# Mutating a minibinder against the stress response protein NhaX

The target was the bacterial stress response protein NhaX: MYKNILIPTDGSEFCGVAAAEGIQLAKTLGATVTAVHVTLKLSVFEILDVYKPEILWSSHDAEKTQNAMAHVEEGTKVLADKFLSQVEKMANAAGVPCEKVYMPRESPAEGIIKVADRHGCDLIFMASHGRTGLAGELLGSVTKKVLAYSKIPVLVRTSRK

The starting design was a minibinder of 63 residues: MTRRRITVRRDGNKMRITVTADDGTVEMEIIVVVNADYDREEMLRLLRIGLAIAERFMRERRQ

Predicted structure:
Amino acid sequence: MYKNILIPTDGSEFCGVAAAEGIQLAKTLGATVTAVHVTLKLSVFEILDVYKPEILWSSHDAEKTQNAMAHVEEGTKVLADKFLSQVEKMANAAGVPCEKVYMPRESPAEGIIKVADRHGCDLIFMASHGRTGLAGELLGSVTKKVLAYSKIPVLVRTSRK
Amino acid sequence: MTRRRITVRRDGNKMRITVTADDGTVEMEIIVVVNADYDREEMLRLLRIGLAIAERFMRERRQ
Repeated sequence: MYKNILIPTDGSEFCGVAAAEGIQLAKTLGATVTAVHVTLKLSVFEILDVYKPEILWSSHDAEKTQNAMAHVEEGTKVLADKFLSQVEKMANAAGVPCEKVYMPRESPAEGIIKVADRHGCDLIFMASHGRTGLAGELLGSVTKKVLAYSKIPVLVRTSRK
Repeated sequence: MTRRRITVRRDGNKMRITVTADDGTVEMEIIVVVNADYDREEMLRLLRIGLAIAERFMRERRQ
């Protein structure tokens, strides 16, 4: 029987629905939950362009660039904890033990698979789409990659609009 | 009251468990995927899990 269920989250409504159902499954099975959030592996310029594009244009100072990177890293960590805490709160309300795992600077699909392996997860329960999911797509790109490369079973909850 | 149906379809190494409303609208779907080596016992366990999730979804939306 399954003992440790991995639940990926990116804070979106799609992931929230999957998390609630995965937690209920864990409760039924007497399993624990590992919640995971993976942040993208981005270069300095990609991070600054996404978060602080004005810094890229005005900065030619290594100190200003390094300060911007530290600011982005802290903000990313705060958001990761927020997203992971949302799942943890649901698990606590259901009486399900939950561990939060933050995997920085990784491809989302690879990070999900690595955390499943490292934490001894035996099932992945995930949404069909994440934060960037588009209407009309059956499965998001991260979910497709996890399905293709996972060594353990995967359950996908498809969201309906 | 809306009466919902559960259907199960197999497509290779995937099992699709779909909850459909009276008007044919798909309201939720659970996709079960195992690796390429089909362990029949594991697939049956996951099918039962997926069916239980779909049945719970239907109960929670019933009035």

In the starting complex, the binder's third strand paired with the target's edge strand, forming backbone hydrogen bonds from E29, I31 and V33 to the target's T158, V156 and V154, respectively. The binder's helix lay alongside, against the target's Y2, Q24, L25, F125 and P153.

All complexes were modeled, and all binding outcomes were predicted from those models, not measured. Each mutant was made from the incumbent, the best design up to that point, and compared with it.

## E27A, N35V and L46D

Introduced into the binder, E to A at position 27, N to V at 35 and L to D at 46 gave a predicted affinity that was severely compromised. The binder's E27 and N35 had only grazed the target, whereas L46, in the helix, had rested on the target's Y2 and P153. No reliable pose emerged for the mutant. A charge against those rings was a plausible cause, although the mutations were not tested separately.

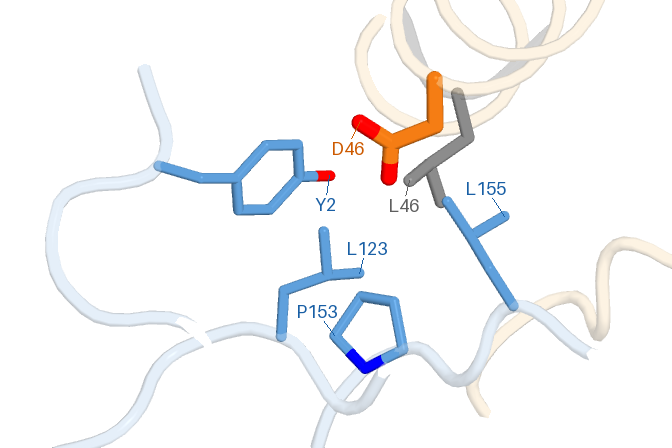
L46D near the target's Y2 and P153, with the mutant laid onto the earlier pose, the old side chain gray, the new one orange and target residues blue. Only one of the repeated predictions is pictured each time, with dashes for its possible hydrogen bonds; a bond that most other predictions lack is treated as absent in the text.

## E42Y, L46F and I53G

The mutant with E to Y at position 42, L to F at 46 and I to G at 53 showed poorer predicted binding. In the binder's helix, E42 had hydrogen-bonded to the target's Y2, and I53 had leaned on the target's F125. The new pose was uncertain. The aromatic rings may have crowded the surface around Y2, or glycine may have loosened the helix.

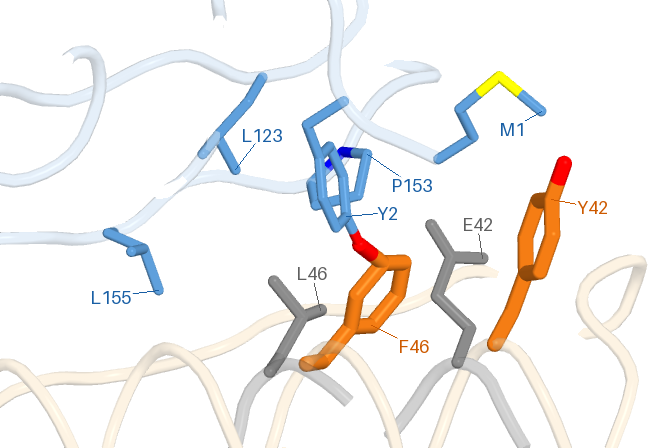
L46F and E42Y beside the target's Y2, L123, P153 and L155.

## I30V, E42L and R56D

Modeled binding after I to V at position 30, E to L at 42 and R to D at 56 was worse than the incumbent's. The binder's I30 had touched the target's R157, and its R56 the target's Q24. Leucine could not replace the hydrogen bond of E42, and valine and aspartate offered less reach, but without a dependable pose the blame could not be assigned.

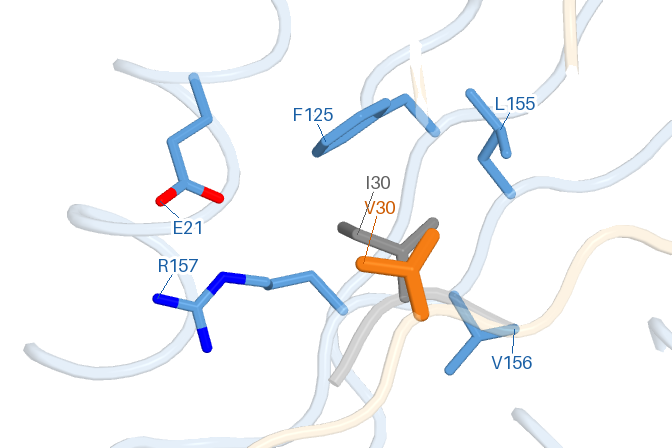
I30V near the target's F125, L155 and R157.

## E29N, L46F and R56Y

For E to N at position 29, L to F at 46 and R to Y at 56, the computed verdict was strongly detrimental. The binder's E29 had held the target's T158 through hydrogen bonds and packing, and the mutant could not be placed with confidence. Phenylalanine at 46 had now appeared in two weaker mutants, suggesting a poor fit without isolating it.

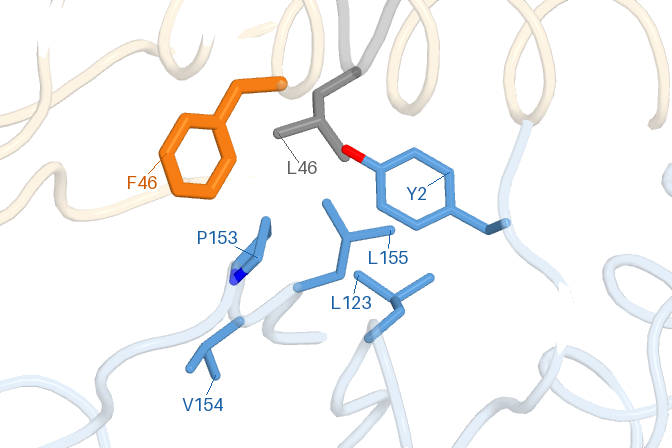
L46F among the target's Y2, L123, P153 and L155.

## E60L

With E to L at position 60 installed, the design was predicted to be a far superior binder. Neither side chain, near the end of the binder's helix, made lasting contact with the target, so the contacts did not explain the gain. Leucine may have stabilized the helix or its packing within the binder. This mutant became the incumbent.

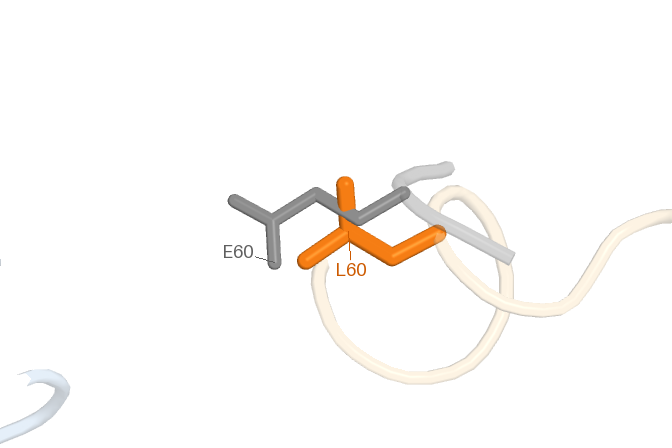
E60L, with no target residue close enough to be drawn.

## V26M, M28W and I31N

In the presence of V to M at position 26, M to W at 28 and I to N at 31, modeled binding appeared enhanced. In a binder loop, M26 settled against the target's R160, which valine had only brushed. On the strand, W28 kept methionine's packing against the target's R157 and added a hydrogen bond to its E21, as an indole NH can. The binder's N31 preserved the backbone pairing with V156 and added a hydrogen bond to T158.

Elsewhere, the binder's I30 shifted from the target's R157 to F125 and L155, and its R56 gained a hydrogen bond to the target's Q24. No single mutation could be credited, and all three were carried forward.

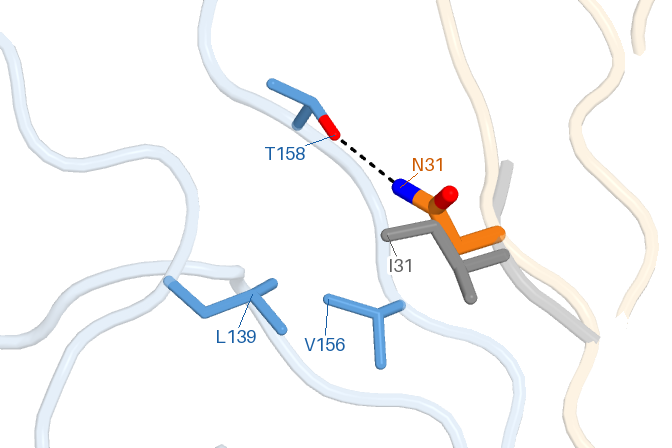
I31N beside the target's L139, V156 and T158.

## I30S, V33D and N35Q

Together, I to S at position 30, V to D at 33 and N to Q at 35 sharply compromised the predicted affinity. The binder's I30 had covered the target's F125 and L155, V33 had met L147, and N35 had hydrogen-bonded to the backbone of K151. No trustworthy pose remained. Polar side chains probably suited those hydrophobic partners poorly, and aspartate also tends to destabilize strands.

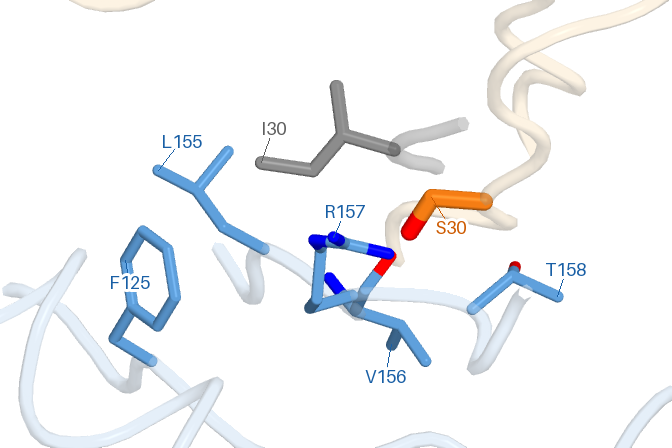
I30S near the target's F125 and L155, with the mutant laid onto the earlier pose.

## V34D

The mutant with V to D at position 34 showed much poorer predicted binding. This valine, just past the binder's third strand, had made only glancing contact with the target's P153, yet its replacement left the pose unresolved. So light a contact hardly explained the loss; valine may have mattered more for shaping the binder there.

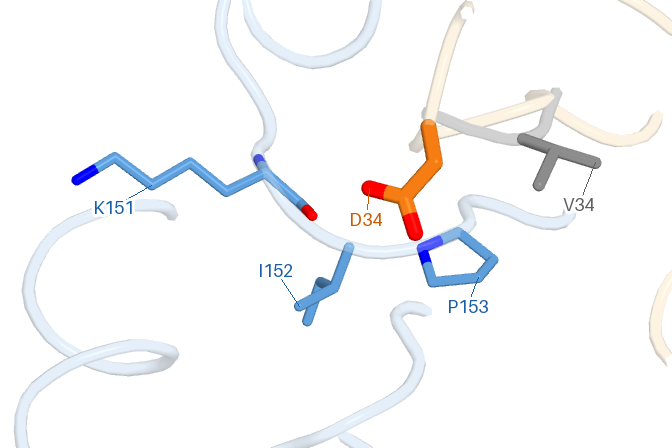
V34D near the target's K151, I152 and P153, with the mutant laid onto the earlier pose.

## W28V

Computed binding after W to V at position 28 fell far below the incumbent's. The binder's tryptophan had packed against the target's R157 and bonded to its E21, and the mutant had no well-defined pose. Valine has no side-chain hydrogen bond donor and was probably too short to lie along R157, as both methionine and tryptophan had done.

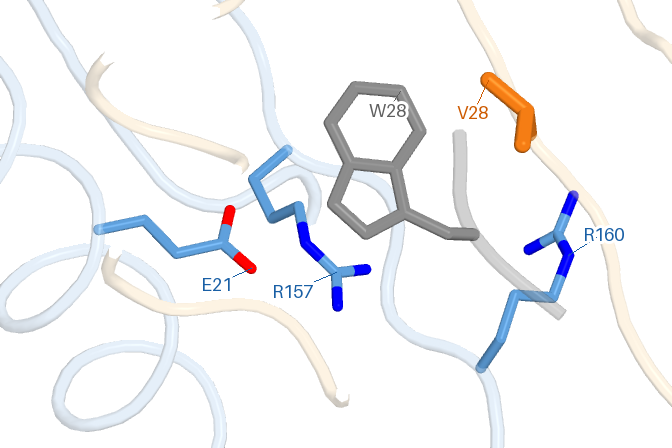
W28V near the target's E21, R157 and R160, with the mutant laid onto the earlier pose.

## N31L

The predicted verdict on N to L at position 31 was beneficial. The binder's strand kept its backbone pairing with the target's V156 but gave up asparagine's hydrogen bond to T158. No new steady contact accounted for the gain. Leucine may simply have suited the strand and its largely nonpolar surroundings better, as the original isoleucine's packing there also suggested. The new incumbent carried L31 along with M26, W28 and L60.

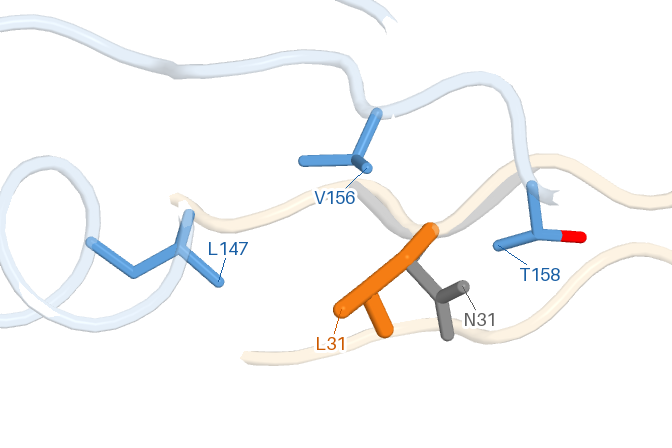
N31L beside the target's L147, V156 and T158.

## T20I

With T to I at position 20 installed, the model indicated a far inferior binder. Neither residue, on the binder's second strand, engaged the target. The binder's K14 gained contacts with the target's A148 and S150, while E29 lost a hydrogen bond to the target's T158. The effect was presumably indirect, perhaps a shift in how the binder's sheet sat.

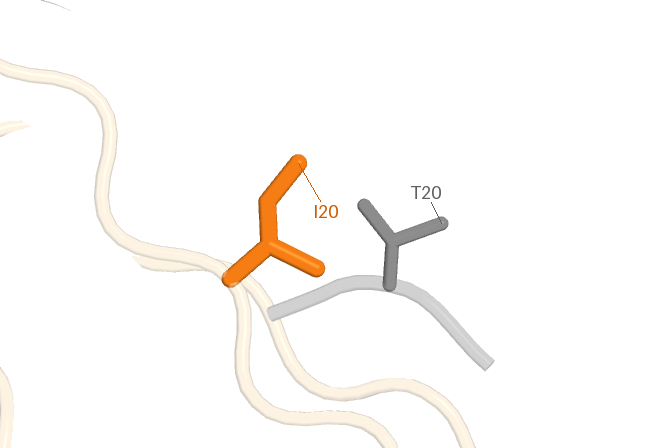
T20I, with the old binder laid onto the new pose and no target residue close enough to be drawn.

## R61S

In the presence of R to S at position 61, predicted binding appeared greatly diminished. This position, at the end of the binder's helix, had no steady target partner before or after. Yet the binder's W28, I30 and E42 lost their respective contacts with the target's E21, F125 and Y2, while K14, L31 and V34 gained others. Serine favors helices less than arginine does and may have unsettled the fold.

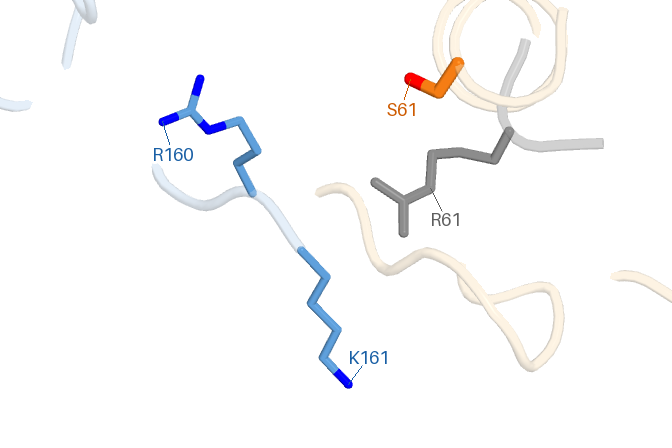
R61S near the target's R160 and K161.

## F57Y

Introduced into the binder's helix, F to Y at position 57 left the predicted affinity essentially conserved. Neither ring made sustained contact with the target, so the added hydroxyl apparently had little to gain or disturb. The incumbent kept its phenylalanine.

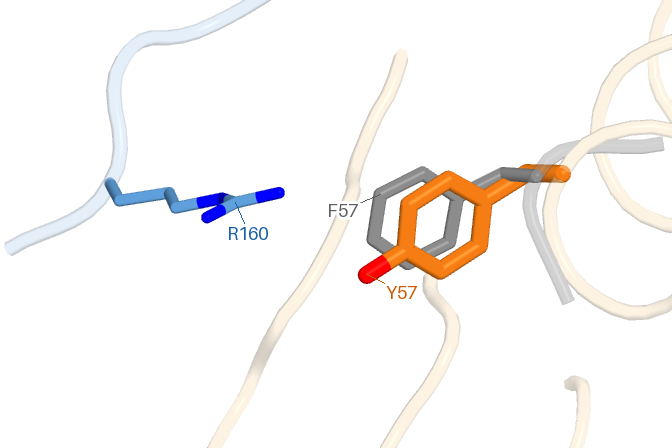
F57Y near the target's R160.

## V34D in the L31 background

The mutant with V to D at position 34, now made alongside L31, showed much poorer predicted binding. This time there was a pose to inspect: the binder's D34 lost valine's faint contact with the target's P153, while L31 gained packing against the target's V156 and T158. These small changes did not explain the size of the loss, which again hinted at a structural role for valine.

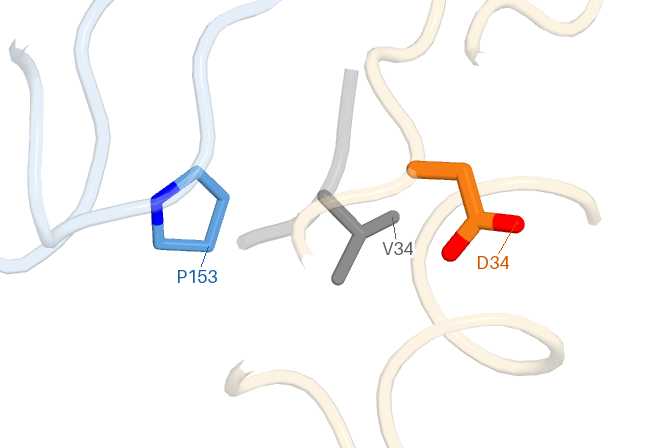
V34D beside the target's P153.

## V34D, D39S and I49L

Modeled binding after V to D at position 34, D to S at 39 and I to L at 49 was far worse than the incumbent's. The binder's D39, in a loop, had stayed clear of the target, while I49 had nestled against the target's Y2 and L25. The mutant yielded no convincing pose. Because D34 alone had caused a large predicted loss, little could be inferred about the other two mutations.

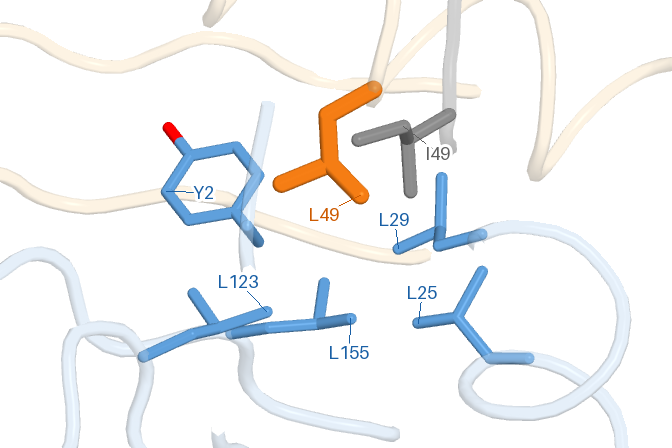
I49L among the target's Y2, L25, L29, L123 and L155.

## R56A

For R to A at position 56, the computed verdict was strongly detrimental. The binder's arginine had both lain against the target's Q24 and hydrogen-bonded to it. Alanine did neither, and closer packing of the binder's V34 on the target's P153 did not compensate. A long, polar side chain seemed necessary to reach this glutamine, consistent with the weaker combinations that had contained aspartate or tyrosine here.

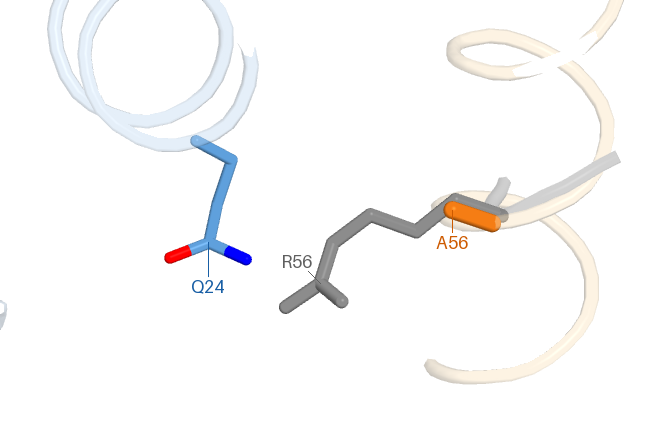
R56A opposite the target's Q24.

## M26E

With M to E at position 26 installed, the design was predicted to be a far inferior binder. In this incumbent the binder's methionine had only skimmed the target's R160 and K161; glutamate grazed K161 alone and formed no salt bridge. The binder's W28 and E29 lost hydrogen bonds to the target's E21 and T158, and I30 left F125, despite new contacts from the binder's L31 and Y38. The charge may have disturbed the loop leading into the paired strand.

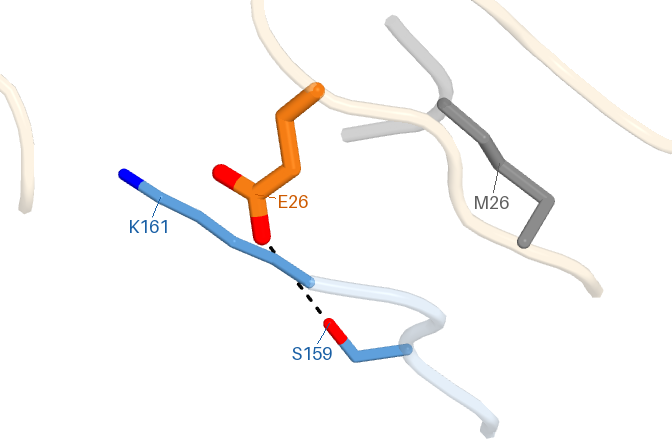
M26E beside the target's S159 and K161.

## E29I

In the presence of E to I at position 29, computed binding appeared diminished. Isoleucine kept the backbone pairing and packing with the target's T158 and reached its L138, but lost glutamate's additional hydrogen bonds to T158. The binder's W28 also let go of the target's E21, and I30 of F125 and L155. New contacts from the binder's K14 and M26 did not make up for this, suggesting that glutamate helped keep the strand seated.

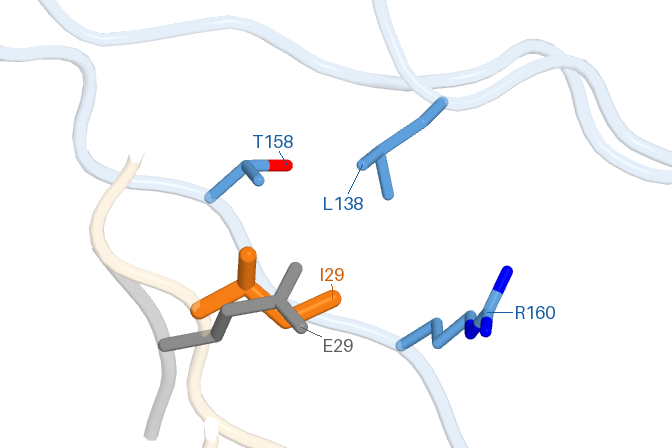
E29I beside the target's L138, T158 and R160.

## The resulting design

The best design overall carried V to M at position 26, M to W at 28, I to L at 31 and E to L at 60. It was predicted to bind far better than the start, with a confidently modeled interface.

Its sequence was: MTRRRITVRRDGNKMRITVTADDGTMEWEILVVVNADYDREEMLRLLRIGLAIAERFMRLRRQ

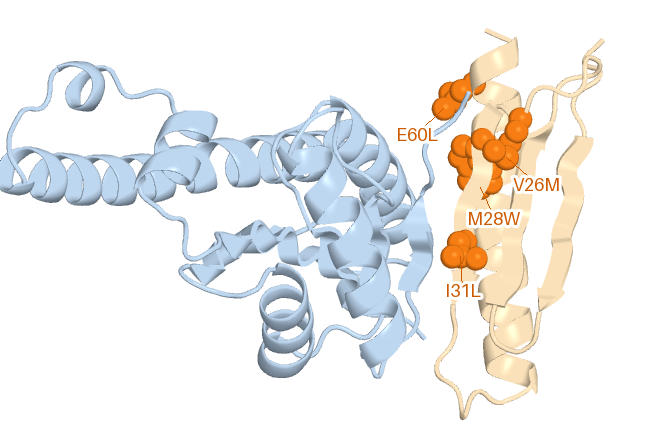
The whole final complex, with the target pale blue, the binder pale orange and the side chains that differ from the start as orange spheres.

## What the target wanted from a binder

The predictions favored a binder strand paired through the backbone of positions 29, 31 and 33 with the target's T158, V156 and V154. They favored tryptophan at 28 for the target's E21 and R157, glutamate at 29 for T158, and leucine over asparagine at 31. Nonpolar residues at 30, 32 and 33 covered the target's F125, L155 and L147, while the binder's N35 bonded to the backbone of K151.

On the binder's helix, the clearest predicted preference was for arginine at 56, facing the target's Q24. The binder's E42, R45, L46 and I49 gathered around the target's Y2, with L46 also meeting P153 and I49 meeting L25, although none of these was tested alone.

The predictions argued against short side chains at 28 and 56, aspartate at 34, glutamate at 26 and, less directly, polar residues on the hydrophobic contacts. They also favored leucine at 60, threonine at 20 and arginine at 61, none of which steadily touched the target, probably because the binder's own fold determined how well its strand and helix could be presented.